# Shaping an antibody against a Chryseobacterium ABC transporter permease

How can an antibody grip a surface that mixes greasy side chains with charges of both signs? This site on a Chryseobacterium ABC transporter permease, possibly a single domain of the protein, has hydrophobic and charged residues on its strands, beside acidic loops. A binder must cover the nonpolar parts without leaving buried charges unpaired.

Target sequence: MELKEENLINIHHFLPHREPMLMVDYILELTPEKVVTSFEIKADNIFVHNNQFVEAGLIEHSAQTSSSILGQSFFANPESNTKVIGFITNIKKIEIFGLPEAGNKIFSKASLISKYENICQIFCETFLDEKLLIRTEISLFIQEVK

Starting antibody Fv: VH: QVQLQQSGPGLVKPSGTLSLTCAVSGAIDDEFVIYSWVRQSPGRGLEWIGGIYPSGTTKYSPSLKSRVTMSVDQPKNQFSLHLTSVTAADTAVYYCARRQLMLSYWGQGTLVTVSS VL: DIQLTQSPSSLSVSVGDRVTITCRASQANSERLAWYQQKPGKAPKLLLYAADTLKSGVPSRFSGSGSGTDFTLTISSLQPEDFATYYCQHNGFRLFFGGGTKVEIK

Numbering is sequential along each chain, rather than by an antibody convention. All structures and binding effects are computed, and none has been tested experimentally. Each round alters the parent sequence, the best design so far.

## Round 1

Problem: The starting antibody has no reliable pose. What happens on changing light serine 30 to proline and light arginine 32 to lysine, both in CDR-L1?

Solution: The pair is predicted to improve binding and enters the parent sequence. Light Lys32 hydrogen-bonds to the backbone of target Glu5. Light Pro30 makes no lasting contact but may stiffen the loop. Their contributions cannot be separated.

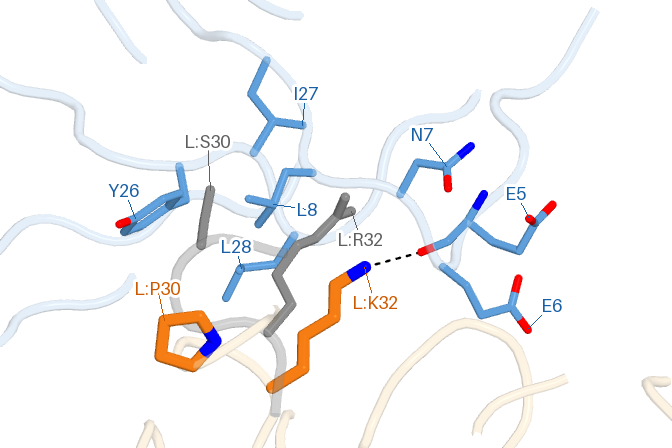
Light serine 30 to proline and arginine 32 to lysine near target Glu5 and Leu8, with old side chains gray, new ones orange and target residues blue. The close-ups each come from a single predicted structure, whose polar contacts are dashed; a bond that most other predictions lack is treated as absent in the text.

## Round 2

Problem: Light Tyr49, a framework residue, rests against target Phe107. What does changing light tyrosine 49 to leucine do?

Solution: It is predicted to impair binding severely and is discarded. No dependable pose remains, suggesting that leucine cannot replace the aromatic ring or its hydroxyl.

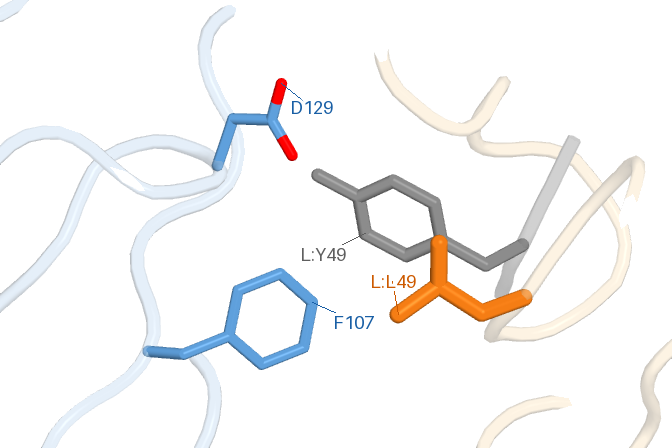
Light tyrosine 49 to leucine, with target Phe107 and Asp129.

## Round 3

Problem: Light Glu31 in CDR-L1 lies against target Tyr26, hydrogen-bonds to target Ser38 and forms a salt bridge with target Lys105. How does light glutamate 31 to tyrosine fare?

Solution: The substitution is predicted to impair binding greatly, so glutamate stays. The pose becomes uncertain, probably because a bulky, neutral ring cannot reproduce the carboxylate's pairings.

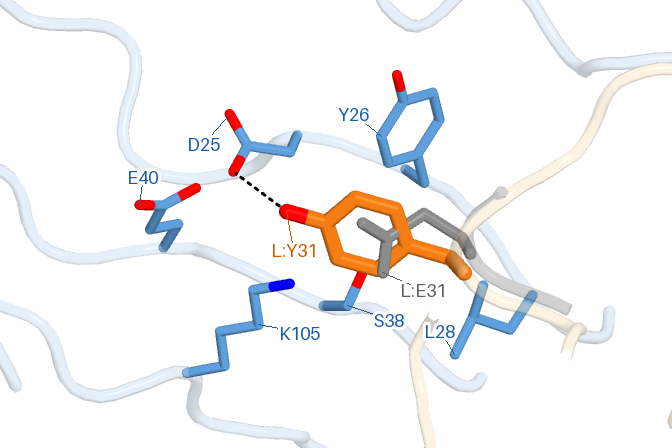
Light glutamate 31 to tyrosine, with target Tyr26, Ser38 and Lys105.

## Round 4

Problem: Light Glu31 has those same partners, and light Phe93 in CDR-L3 touches target Glu2 and Glu5. What about light glutamate 31 to serine with light phenylalanine 93 to leucine?

Solution: Together they are predicted to impair binding sharply and are dropped. Again no pose is reliable. Losing the charge would explain both results at light 31, although light Leu93 may contribute.

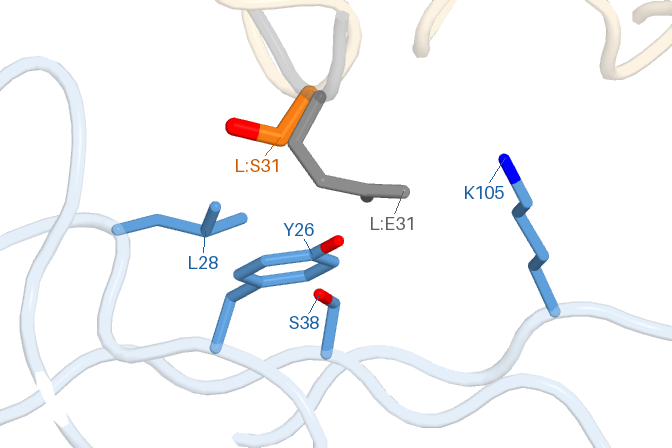
Light glutamate 31 to serine, with target Tyr26, Ser38 and Lys105.

## Round 5

Problem: Heavy Met102 in CDR-H3 makes no consistent target contact. What follows from heavy methionine 102 to proline?

Solution: This is predicted to improve binding greatly and is kept. Proline settles against target Phe107, while heavy Leu101 shifts from that ring to target Glu29. Heavy Leu103 gains target Glu130 and heavy Glu31 gains target Lys34, though light Lys55 loses its salt bridge to target Asp129. Proline plausibly fixes the loop in a shape that fits.

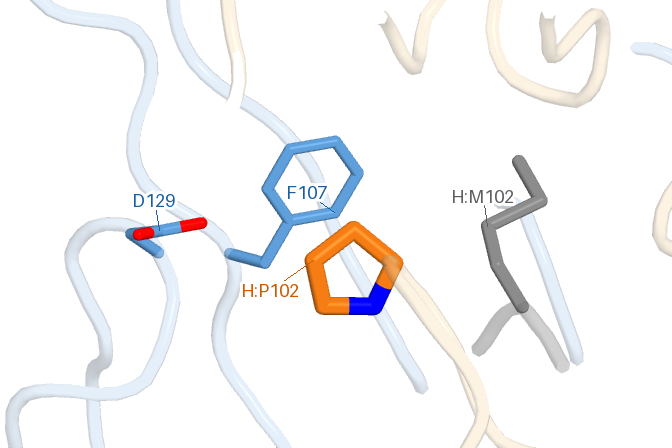
Heavy methionine 102 to proline near target Phe107 and Asp129, with the old binder laid onto the new pose.

## Round 6

Problem: Heavy Tyr105 in CDR-H3 both leans on and hydrogen-bonds to target Glu130. What is the effect of heavy tyrosine 105 to serine?

Solution: A large impairment of binding is predicted, and tyrosine remains. Serine loses the contact, and light Ile2, light Asn29 and heavy Glu31 also lose contacts. Its hydroxyl is probably too close to the backbone to reach.

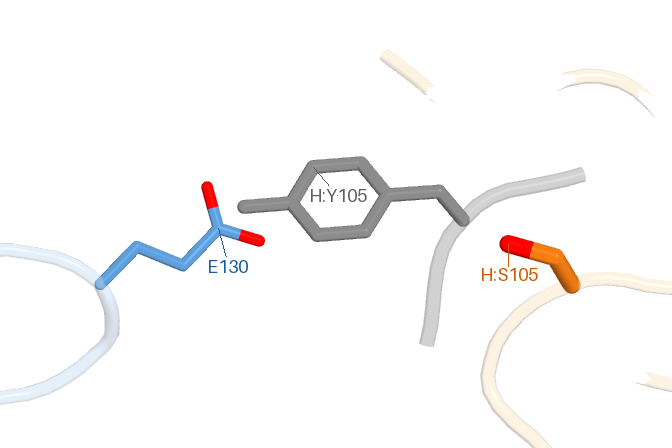
Heavy tyrosine 105 to serine, with target Glu130.

## Round 7

Problem: In CDR-H3, heavy Gln100 grazes target Lys109, and heavy Leu103 sits against target Asp129 and Glu130. How do heavy glutamine 100 to histidine and heavy leucine 103 to isoleucine fare together?

Solution: They are predicted to improve binding and join the parent sequence. Histidine hydrogen-bonds to target Lys109 and meets target Phe127, while isoleucine keeps leucine's partners. Heavy Leu101 leaves target Glu29 for target Phe107, Lys109 and Phe127, and heavy Arg99 loses its salt bridge to target Glu29. Better coverage of the aromatic patch may explain the gain, but neither substitution is tested alone.

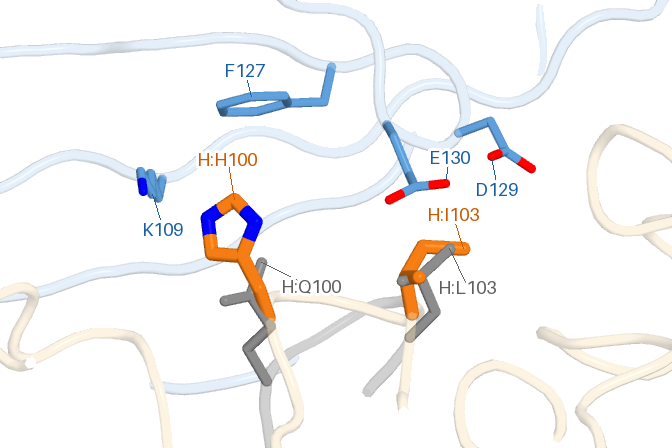
Heavy glutamine 100 to histidine and leucine 103 to isoleucine, with target Lys109, Phe127, Asp129 and Glu130.

## Round 8

Problem: Heavy Phe32 in CDR-H1 covers target Lys34, Val36, Lys109, Ala110 and Ser111. What does heavy phenylalanine 32 to leucine do?

Solution: It is predicted to impair binding and is set aside. Leucine touches only the two lysines, so the broad ring seems better suited to spanning these strands.

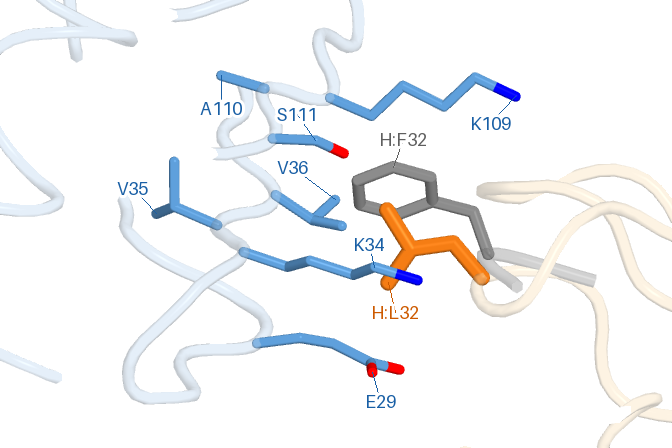
Heavy phenylalanine 32 to leucine, with target Lys34, Val36 and Lys109.

## Round 9

Problem: Light Asn29 rests on target Leu8, which light Pro30 only brushes. What comes of light asparagine 29 to threonine with light proline 30 to glycine?

Solution: Predicted binding is essentially unchanged, and the parent sequence stands. Neither new residue holds a contact, suggesting that touching target Leu8 contributes little.

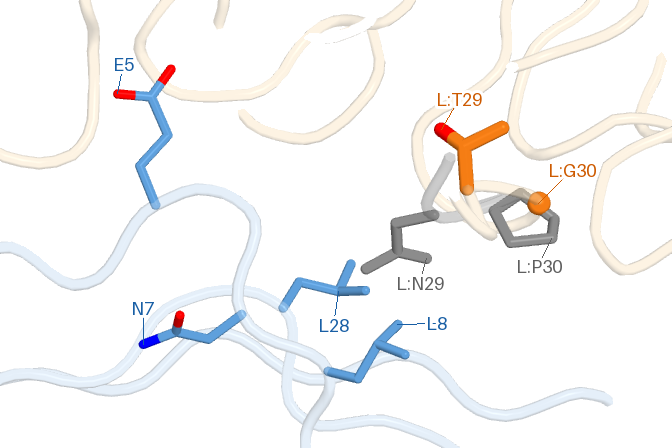
Light asparagine 29 to threonine and proline 30 to glycine, with target Asn7 and Leu8.

## Round 10

Problem: Light Gly92 in CDR-L3 makes glancing contact with target Glu5. How does light glycine 92 to tyrosine compare?

Solution: It is predicted to leave binding about the same and is not adopted. Tyrosine lies against target Glu5 and Glu6, but light Lys32 loses a hydrogen bond to the backbone of target Leu28. These changes may cancel.

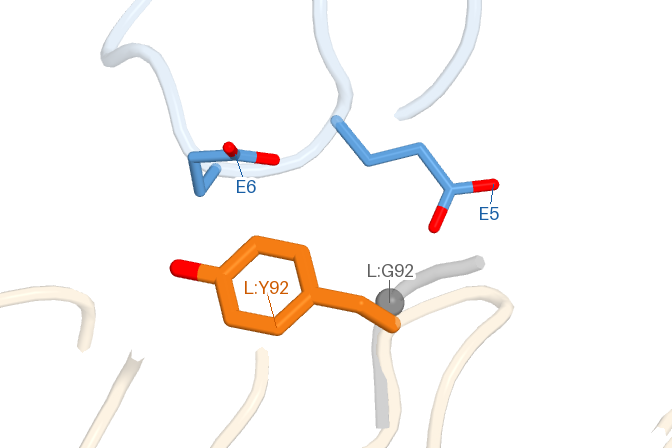
Light glycine 92 to tyrosine, with target Glu5 and Glu6.

## Round 11

Problem: Heavy Leu101 nestles among target Val36, Phe107, Lys109 and Phe127. What happens with heavy leucine 101 to tryptophan?

Solution: Tryptophan is predicted to impair binding, so leucine stays. The new ring touches target Leu28 and Val36 and hydrogen-bonds to target Glu29, but abandons both phenylalanines. Light Lys55 also loses its salt bridge to target Glu130. Tryptophan is probably too large for leucine's niche.

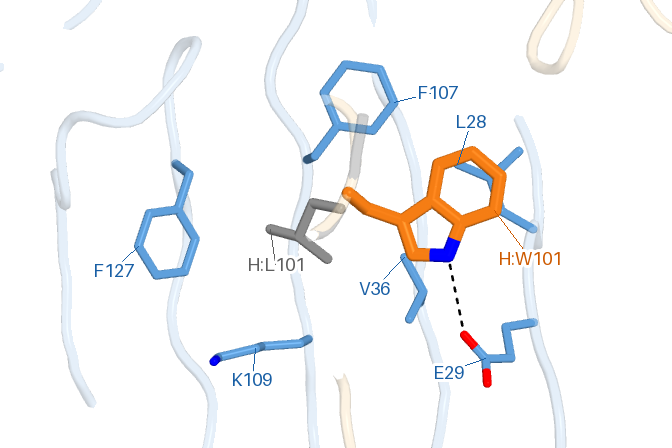
Heavy leucine 101 to tryptophan, with target Glu29, Val36, Phe107 and Phe127.

## Round 12

Problem: Heavy Phe32 still spans the strands around target Val36. What results from heavy phenylalanine 32 to glycine?

Solution: This is predicted to impair binding and is rejected. Glycine holds no contact, and light Tyr49 loses a hydrogen bond to target Asp129. As with leucine, reduced coverage is the likely cost.

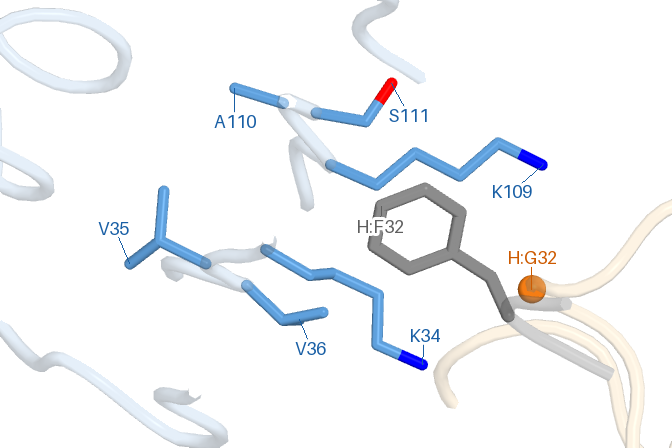
Heavy phenylalanine 32 to glycine, with target Lys34, Val36 and Lys109.

## Round 13

Problem: Heavy Tyr105 engages target Glu130, while light His90 in CDR-L3 skims target Glu5. What about heavy tyrosine 105 to aspartate with light histidine 90 to alanine?

Solution: The combination is predicted to impair binding severely and is discarded. No reliable pose survives. Aspartate is short, like serine, and may also repel target Glu130, but light Ala90 could share the blame.

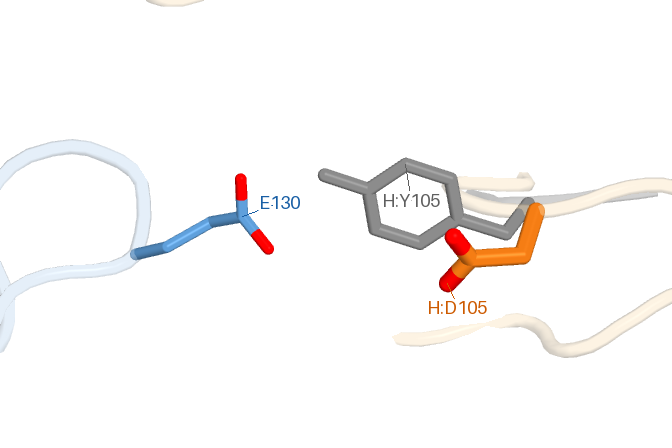
Heavy tyrosine 105 to aspartate near target Glu130, with the variant laid onto the earlier design's pose.

## Round 14

Problem: Light Asp52 in CDR-L2 forms a salt bridge with target Lys105, and the backbone of light Phe93 hydrogen-bonds to target Glu5. How do light aspartate 52 to tyrosine and light phenylalanine 93 to tryptophan fare?

Solution: Little change in binding is predicted, and neither is kept. Tyrosine makes no stable contact, while tryptophan rests on target Glu5. The salt bridge may be dispensable, or tryptophan may offset its loss.

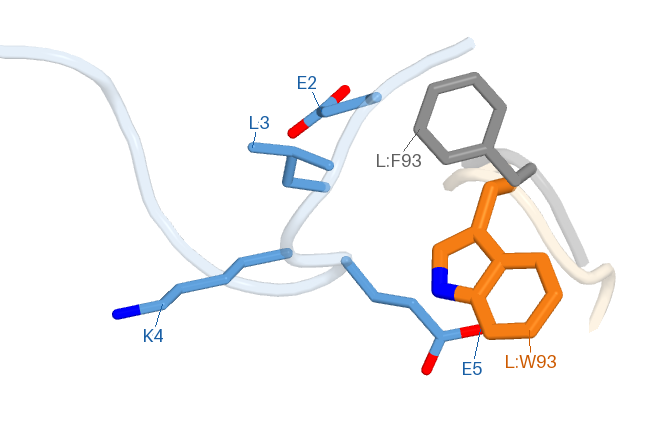
Light phenylalanine 93 to tryptophan, with target Glu2 and Glu5.

## Round 15

Problem: Heavy Phe32 covers the strands, and heavy Ile103 contacts target Asp129 and Glu130. What follows from heavy phenylalanine 32 to tyrosine with heavy isoleucine 103 to threonine?

Solution: The pair is predicted to impair binding greatly and is dropped. Tyrosine keeps most contacts and hydrogen-bonds to the backbone of target Ala110 and Ser111, but threonine scarcely reaches its partners. Heavy Leu101 slips from target Val36, Phe107 and Lys109 toward target Glu29. Lost packing probably outweighs the new bonds, and either substitution could be responsible.

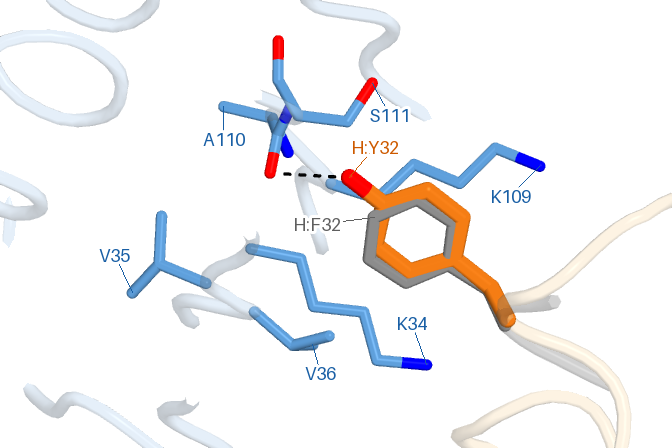
Heavy phenylalanine 32 to tyrosine, with target Val36, Ala110 and Ser111.

## Round 16

Problem: Heavy Asp30 in CDR-H1 forms a salt bridge with target Lys109. What does heavy aspartate 30 to asparagine do?

Solution: It is predicted to impair binding, so aspartate remains. Asparagine, similar in size but neutral, only brushes the lysine, which suggests that the charge matters.

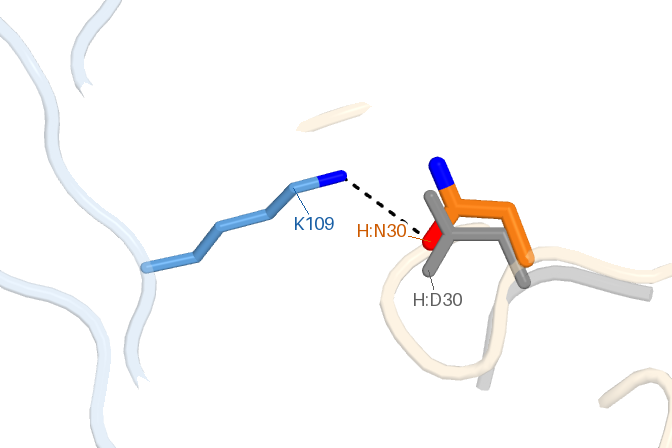
Heavy aspartate 30 to asparagine, with target Lys109.

## What the predictions favor

The best design emerges from round 7, carrying light Pro30 and Lys32 and heavy His100, Pro102 and Ile103. It has a confidently modeled interface and is predicted to bind far better than the start.

Final sequence: VH: QVQLQQSGPGLVKPSGTLSLTCAVSGAIDDEFVIYSWVRQSPGRGLEWIGGIYPSGTTKYSPSLKSRVTMSVDQPKNQFSLHLTSVTAADTAVYYCARRHLPISYWGQGTLVTVSS VL: DIQLTQSPSSLSVSVGDRVTITCRASQANPEKLAWYQQKPGKAPKLLLYAADTLKSGVPSRFSGSGSGTDFTLTISSLQPEDFATYYCQHNGFRLFFGGGTKVEIK

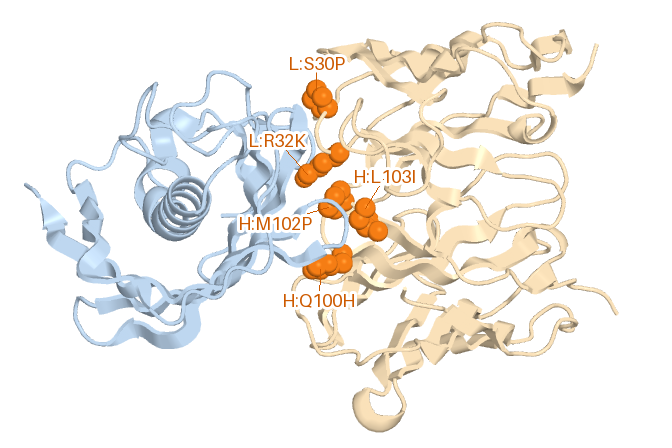
The final complex, with the target pale blue, the binder pale orange and side chains that differ from the start as orange spheres.

The predictions favor snug cover for target Val36, Phe107 and Phe127: phenylalanine at heavy 32, leucine at heavy 101, proline at heavy 102 and tyrosine at light 49. Heavy His100 and Ile103 are favored as a pair.

Around that center, they favor carboxylates at light 31 and heavy 30, facing target Lys105 and Lys109, and tyrosine at heavy 105 to reach target Glu130. Light 29, 30, 52, 92 and 93 appear more tolerant in the combinations tried.

They disfavor neutralizing those two carboxylates, shrinking the aromatics at heavy 32, heavy 105 or light 49, and putting tryptophan at heavy 101. New hydrogen bonds appear to be a poor trade when the central packing is lost.